# Side-chain replacements in a minibinder against RuvC

The target is the bacterial crossover junction endodeoxyribonuclease RuvC.

Target sequence: MTIILGIDPGSRVTGYGLIKESDRKIAYIDSGCIRTSNDTELSHKLLQIYDGICELMDHYSPTEVAIEQIFMHNNPNSALKLGHARGVAMVAAASHRAKIFEYSAREIKQSVVGYGAAEKDQVSHMVVELLQLNRAPQKDAADALAIAICHSHMRNGLSKLIGSRGTKRRRMRL

Starting binder sequence: GLREEGRELVEEALRLLEYIMEHGVKVSPEDLSEFLAARYALHRAIDMDDPELLRAVMREVYAFMRELRRAARRQ

The two are predicted to dock like this:
Amino acid sequence: MTIILGIDPGSRVTGYGLIKESDRKIAYIDSGCIRTSNDTELSHKLLQIYDGICELMDHYSPTEVAIEQIFMHNNPNSALKLGHARGVAMVAAASHRAKIFEYSAREIKQSVVGYGAAEKDQVSHMVVELLQLNRAPQKDAADALAIAICHSHMRNGLSKLIGSRGTKRRRMRL
Amino acid sequence: GLREEGRELVEEALRLLEYIMEHGVKVSPEDLSEFLAARYALHRAIDMDDPELLRAVMREVYAFMRELRRAARRQ
Repeated sequence: MTIILGIDPGSRVTGYGLIKESDRKIAYIDSGCIRTSNDTELSHKLLQIYDGICELMDHYSPTEVAIEQIFMHNNPNSALKLGHARGVAMVAAASHRAKIFEYSAREIKQSVVGYGAAEKDQVSHMVVELLQLNRAPQKDAADALAIAICHSHMRNGLSKLIGSRGTKRRRMRL
Repeated sequence: GLREEGRELVEEALRLLEYIMEHGVKVSPEDLSEFLAARYALHRAIDMDDPELLRAVMREVYAFMRELRRAARRQ
């Protein structure tokens, strides 16, 4: 049994999603958003993100944390803000000895919807179906759940690749 | 060649997934998740350029698709 925390970093809104994986089955645990104060300095916003993720780590004790990779864009200001939020999330996870895994937006969409150019509402729809949710989560929370699901699919898919080459079953290294 | 066949299977599996979602075909979340994981493994096997591994993964994807199509027909 593995508890996976997915993180969708953002300077104003950071999404989080928690799932449990057991015997290749996934189940919803929790999801939501860490929202930072509008009128505070960047350092205080980052502390709010750090504290929020540490609270999740303390409460749920996830051993694996999946975070979306930064993709280089033509908007450098947005990339920097994303990098700050992402870095803080990684530090919070590492401080609790969780293993950290990174996935591109394309990988996440391929893994959850089936193609890398999927629209955001298609991602949310699949999250609802895969986790048997009664209603769609908030957009950032749904994205964070998708990141966690992607990690689960990566572990299971890589396990099938290794298993098909031999008879021994081993935990795949990512 | 084999990699082209693998890419065609990726597209075929996507069409089956789209059919399942559009028509409300009841598939257990476990089966849906495993199908998506197998498709992801197929993408990776195509990139690794290992023909024996690619054949093995394609075989598993085909088997999963047959099971999903069978389940869809029962509805």

All structures and binding outcomes here are a computer model's predictions, not measurements.

## Trial 1: L36R

Problem: What happens when L36, in the binder's second helix, becomes a charged arginine?

Solution: L36R is predicted to impair binding, so the starting design stays. The leucine rests against target residues V112, L130 and H153, whereas the arginine variant cannot be placed reliably on the target. A charge is probably hard to bury in this largely nonpolar patch.

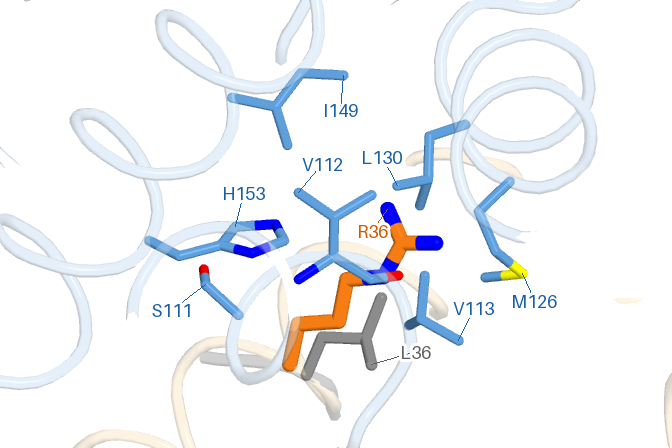
L36R, overlaid on the earlier design's pose near target V112, L130 and H153, with the old side chain gray, the new one orange and target residues blue. Dashes in these pictures mark polar contacts in a single prediction; the text follows the consensus of the predictions, so the two can differ.

## Trial 2: D50Y

Problem: D50 lies in a binder loop. How does a tyrosine fare there?

Solution: D50Y scores about level with the starting design and is not kept. A salt bridge to target R165 becomes a hydrogen bond to the same residue. Elsewhere, binder A37 gains contact with target N156, and binder Y40 loses its hydrogen bond to target E107. The negative charge at position 50 appears dispensable.

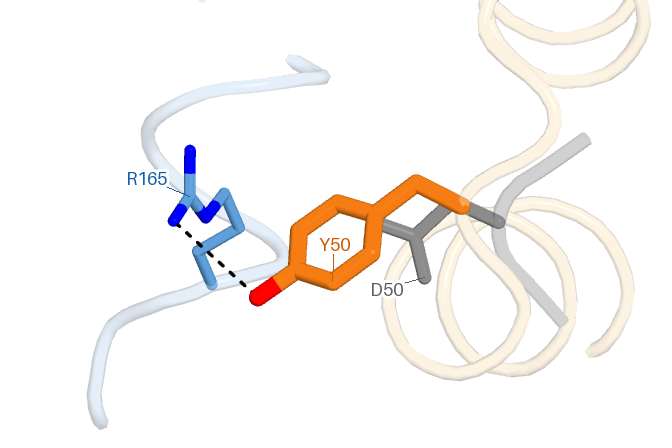
D50Y beside target R165.

## Trial 3: L36A

Problem: What if binder position 36 stays nonpolar but shrinks to alanine?

Solution: L36A scores below the starting design and is dropped. Without the leucine against target V112, L130 and H153, no dependable binding arrangement emerges. Alanine brings no charge, so the likely trouble is that its methyl group cannot fill the space.

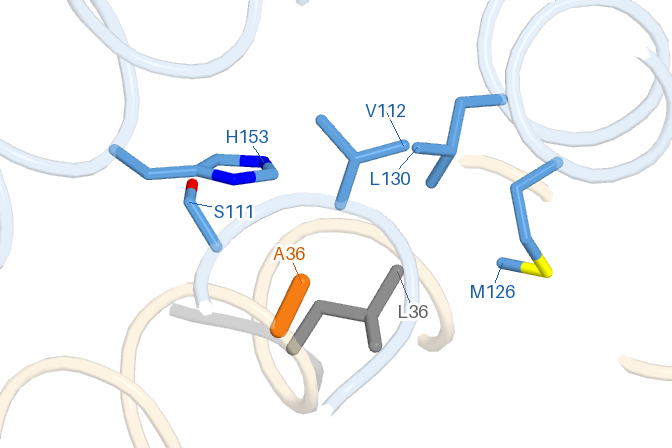
L36A among target V112, L130 and H153.

## Trial 4: P29A

Problem: What does exchanging P29 for alanine do, early in the binder's second helix?

Solution: P29A leaves predicted binding essentially unchanged, and proline stays. Proline touches target Q132, while alanine touches both Q132 and L130. The rigid ring seems unnecessary, and the added contact brings no evident benefit.

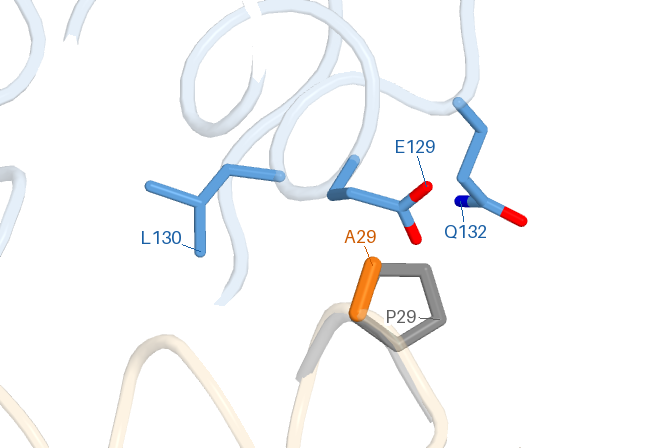
P29A near target L130 and Q132.

## Trial 5: L53V

Problem: In the binder's third helix, how does a shorter valine compare with L53?

Solution: L53V scores about the same as the starting design and is set aside. Leucine reaches target L161 and R165, but valine reaches only L161. The hydrogen bond from binder Y40 to target E107 also disappears. Neither lost contact appears to contribute much.

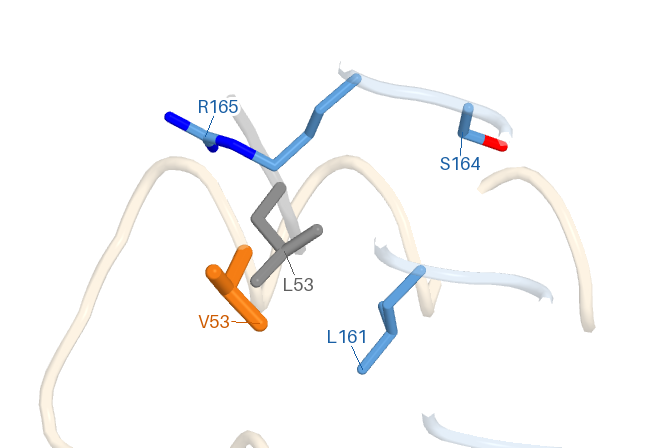
L53V with target L161, S164 and R165.

## Trial 6: R44Y

Problem: Suppose R44, in the binder's second helix, becomes tyrosine. What follows?

Solution: R44Y makes no clear difference to predicted binding, so arginine remains. The arginine only grazes target M154, whereas the tyrosine lies against target L158 and L161. Meanwhile, binder M21 loses contact with target E129, and binder Y40 loses its bond to target E107. The gains and losses may offset each other.

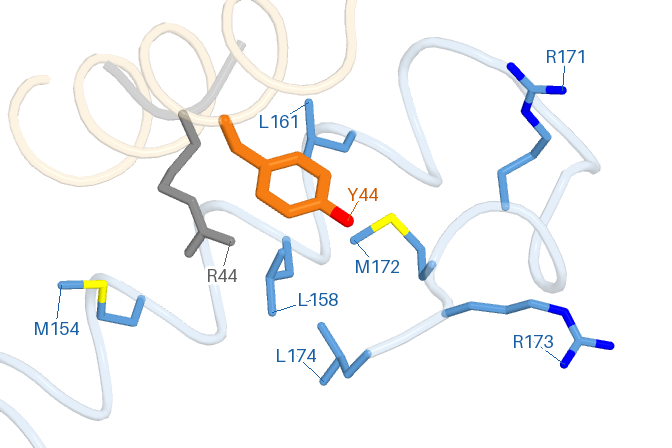
R44Y near target M154, L158 and L161.

## Trial 7: E30G

Problem: What is the effect of removing the side chain of E30, in the binder's second helix?

Solution: E30G scores on a par with the starting design and is not adopted. Glutamate leans on target K25, while glycine makes no lasting contact with the target. Binder A37 picks up target N156, and the bond between binder Y40 and target E107 is lost again. The contact with K25 looks peripheral.

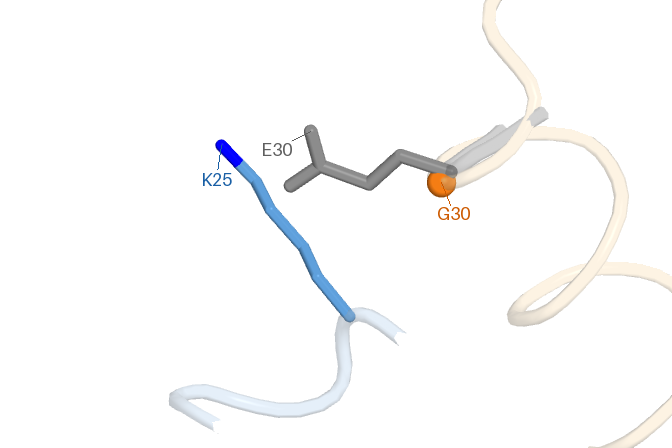
E30G beside target K25.

## Trial 8: P29Y

Problem: How does binder position 29 respond to tyrosine?

Solution: P29Y is predicted to impair binding and is discarded. Where the proline sits against target Q132, the tyrosine leaves the binder's placement uncertain. Since alanine is tolerated, losing proline is an unlikely cause. More plausibly, the site has no room for a large aromatic ring.

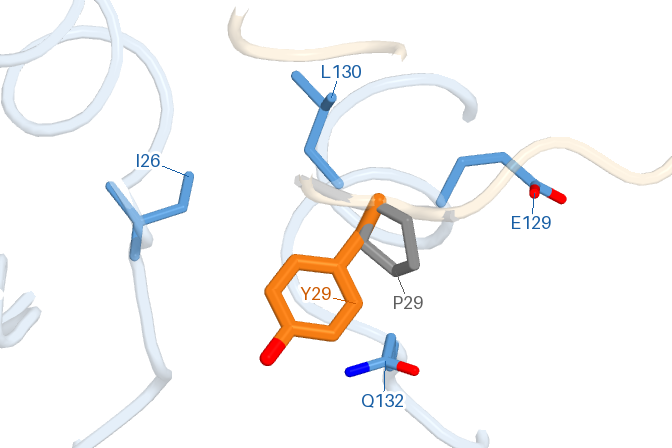
P29Y near target E129, L130 and Q132.

## Trial 9: Y40F

Problem: Y40 sits in the binder's second helix. What happens when it becomes phenylalanine, losing only its hydroxyl?

Solution: Y40F is predicted to improve binding, and the variant becomes the best design so far. Tyrosine forms a hydrogen bond with target E107 and touches target M154. Phenylalanine gives up that bond but nestles among target E107, S111, C150, H153 and M154. Binder R44 also gains a salt bridge with target E107.

A hydroxyl is costly to take out of water, so removing it may let the ring settle more fully into the site. Earlier trials lose the same hydrogen bond with little effect, which suggests there is not much to sacrifice.

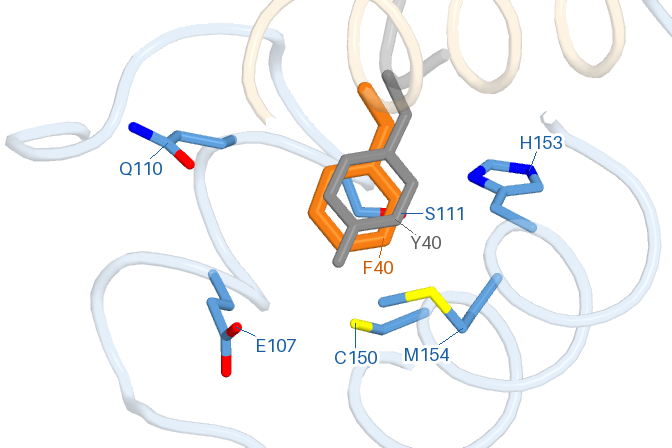
Y40F among target E107, S111, C150, H153 and M154.

## Trial 10: E30D

Problem: With Y40F carried forward, what comes of shortening binder E30 to aspartate?

Solution: E30D scores roughly level with the best design so far and is not kept. Both acidic side chains touch target K25, and a new salt bridge between binder E60 and target K160 brings no evident advantage. Taken with the glycine trial, this suggests that position 30 matters little.

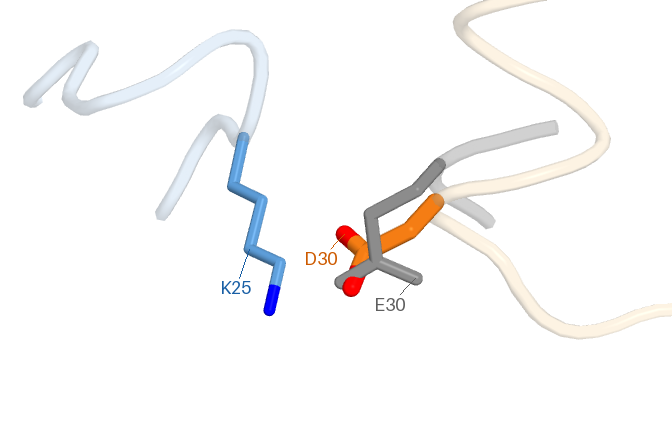
E30D beside target K25.

## Trial 11: H43W

Problem: What if H43, about a helical turn beyond F40 on the binder, becomes tryptophan?

Solution: H43W scores far above the best design so far and is carried forward with Y40F. Histidine contacts only target Q110, whereas tryptophan spreads across target R106, E107 and Q110. Its neighbours gain too: binder R39 forms a hydrogen bond with target Q110, binder F40 touches that same residue, and binder R44 meets target L158.

Although R106, E107 and Q110 have polar tips, their side chains contain hydrocarbon stretches on which a broad indole ring can lie. That extra coverage, together with the neighbouring contacts, probably explains the large gain.

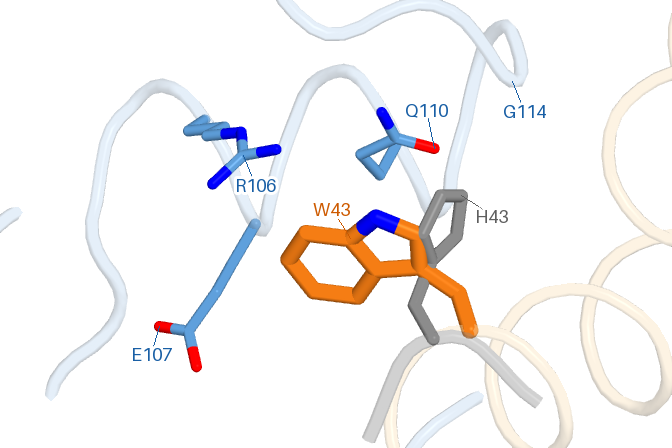
H43W with target R106, E107 and Q110.

## Trial 12: S33R

Problem: How does the design respond when S33, in the binder's second helix, becomes arginine?

Solution: S33R scores below the best design so far, and serine stays. Serine makes a hydrogen bond to target H153. Arginine instead bonds to target S152 and the backbone of target R24, while lying against target I26 and H153. However, binder L36 loses contact with target H153, and binder A41 with target G157. The longer side chain may nudge the helix out of its seat, costing more than its new bonds return.

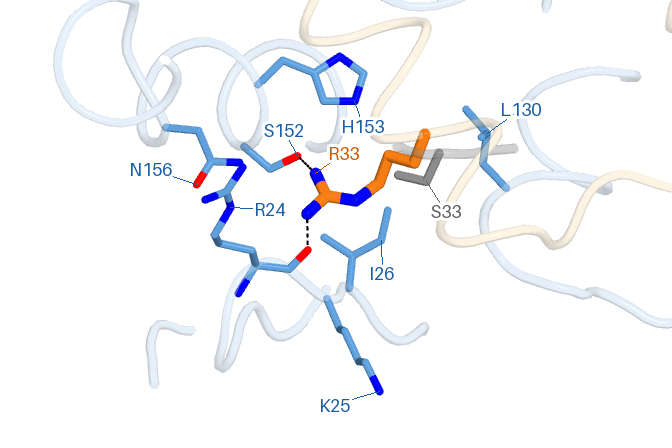
S33R near target R24, I26, S152 and H153.

## Trial 13: S33L

Problem: And what about a nonpolar leucine at binder position 33?

Solution: S33L is predicted to impair binding greatly and is dropped. The hydrogen bond to target H153 gives way to packing against target I26, L130 and H153. As with arginine, binder L36 and A41 lose their respective contacts with target H153 and G157, and now binder V57 also parts from target L161. Bulk is the likely shared problem, and leucine may fare worse because its side chain offers no hydrogen bonds in compensation.

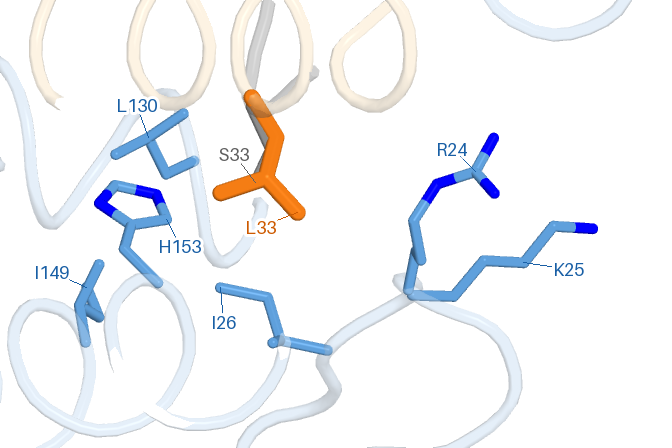
S33L near target I26, L130 and H153.

## Trial 14: L36A

Problem: Now that the binder carries F40 and W43, how does alanine fare at position 36?

Solution: L36A scores far below the best design so far and is rejected. Removing the leucine that meets target V112, L130 and H153 again leaves no trustworthy model of the complex. The gains farther along the helix apparently cannot stand in for this anchor.

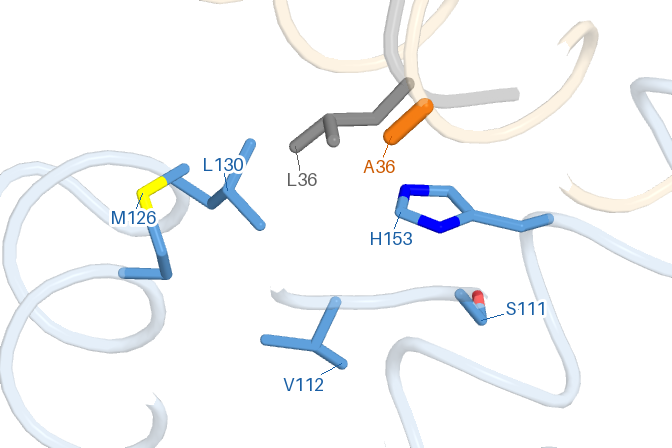
L36A with target V112, M126, L130 and H153.

## Trial 15: L36R

Problem: In this same binder, what does arginine do at position 36?

Solution: L36R is predicted to impair binding severely, so leucine remains. In place of a defined fit against target V112, L130 and H153, the binder's position is once more unresolved. Arginine has length and alanine is nonpolar, yet neither suffices, which suggests that the site needs both properties together.

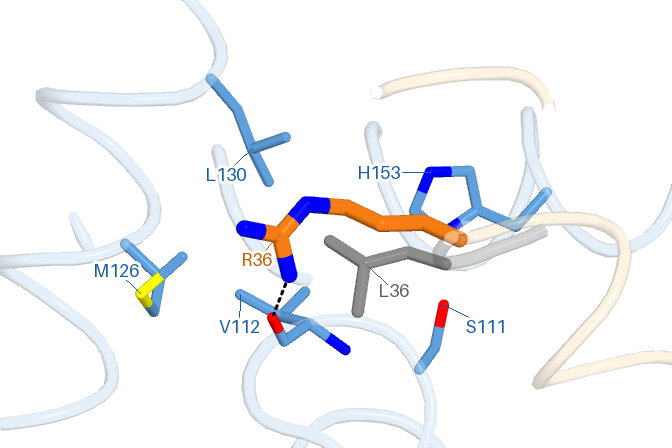
L36R with target V112, M126, L130 and H153.

## Trial 16: F40L

Problem: What happens when binder F40 becomes leucine, which is hydrophobic but has no ring?

Solution: F40L scores far below the best design so far and is not kept. Leucine holds on to target H153 and M154 but loses E107, Q110, S111 and C150. Binder R39 also loses its hydrogen bond to target Q110, and binder W43 its contact with target R106. Hydrophobicity alone seems insufficient: the ring's reach and flat shape probably fill the site and help position its neighbours.

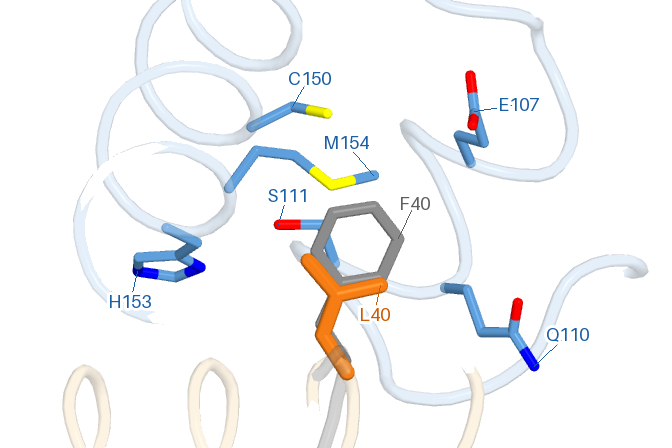
F40L among target E107, Q110, S111, C150, H153 and M154.

## The resulting design: Y40F and H43W

The best design overall comes from trial 11. It carries Y40F and H43W, scores far above the starting design and has a confidently predicted interface.

Final binder sequence: GLREEGRELVEEALRLLEYIMEHGVKVSPEDLSEFLAARFALWRAIDMDDPELLRAVMREVYAFMRELRRAARRQ

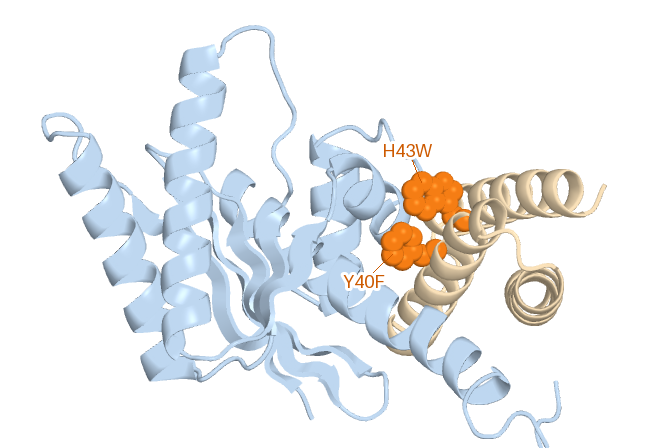
The whole final complex, with the target pale blue, the binder pale orange and the Y40F and H43W side chains as orange spheres.

## What RuvC wants from a binder

The predictions favor an interface carried by positions 36, 40 and 43, along one face of the binder's second helix. At 36 they favor leucine against target V112, L130 and H153. At 40 they favor an aromatic ring without a hydroxyl, reaching from target E107 and S111 to C150, H153 and M154. At 43 they favor a broad tryptophan over target R106, E107 and Q110, a replacement tested only with F40 present.

Compact residues are preferred earlier in that helix: serine at 33, where it can bond to target H153, and proline or alanine at 29. Binder positions 30, 44, 50 and 53 tolerate the replacements tried but gain nothing clear from them.

The predictions weigh against shrinking or charging binder position 36, removing the ring at 40, and adding bulk at 29 or 33. New contacts alone do not ensure better predicted binding, particularly when they come at the expense of the packing along the rest of the helix.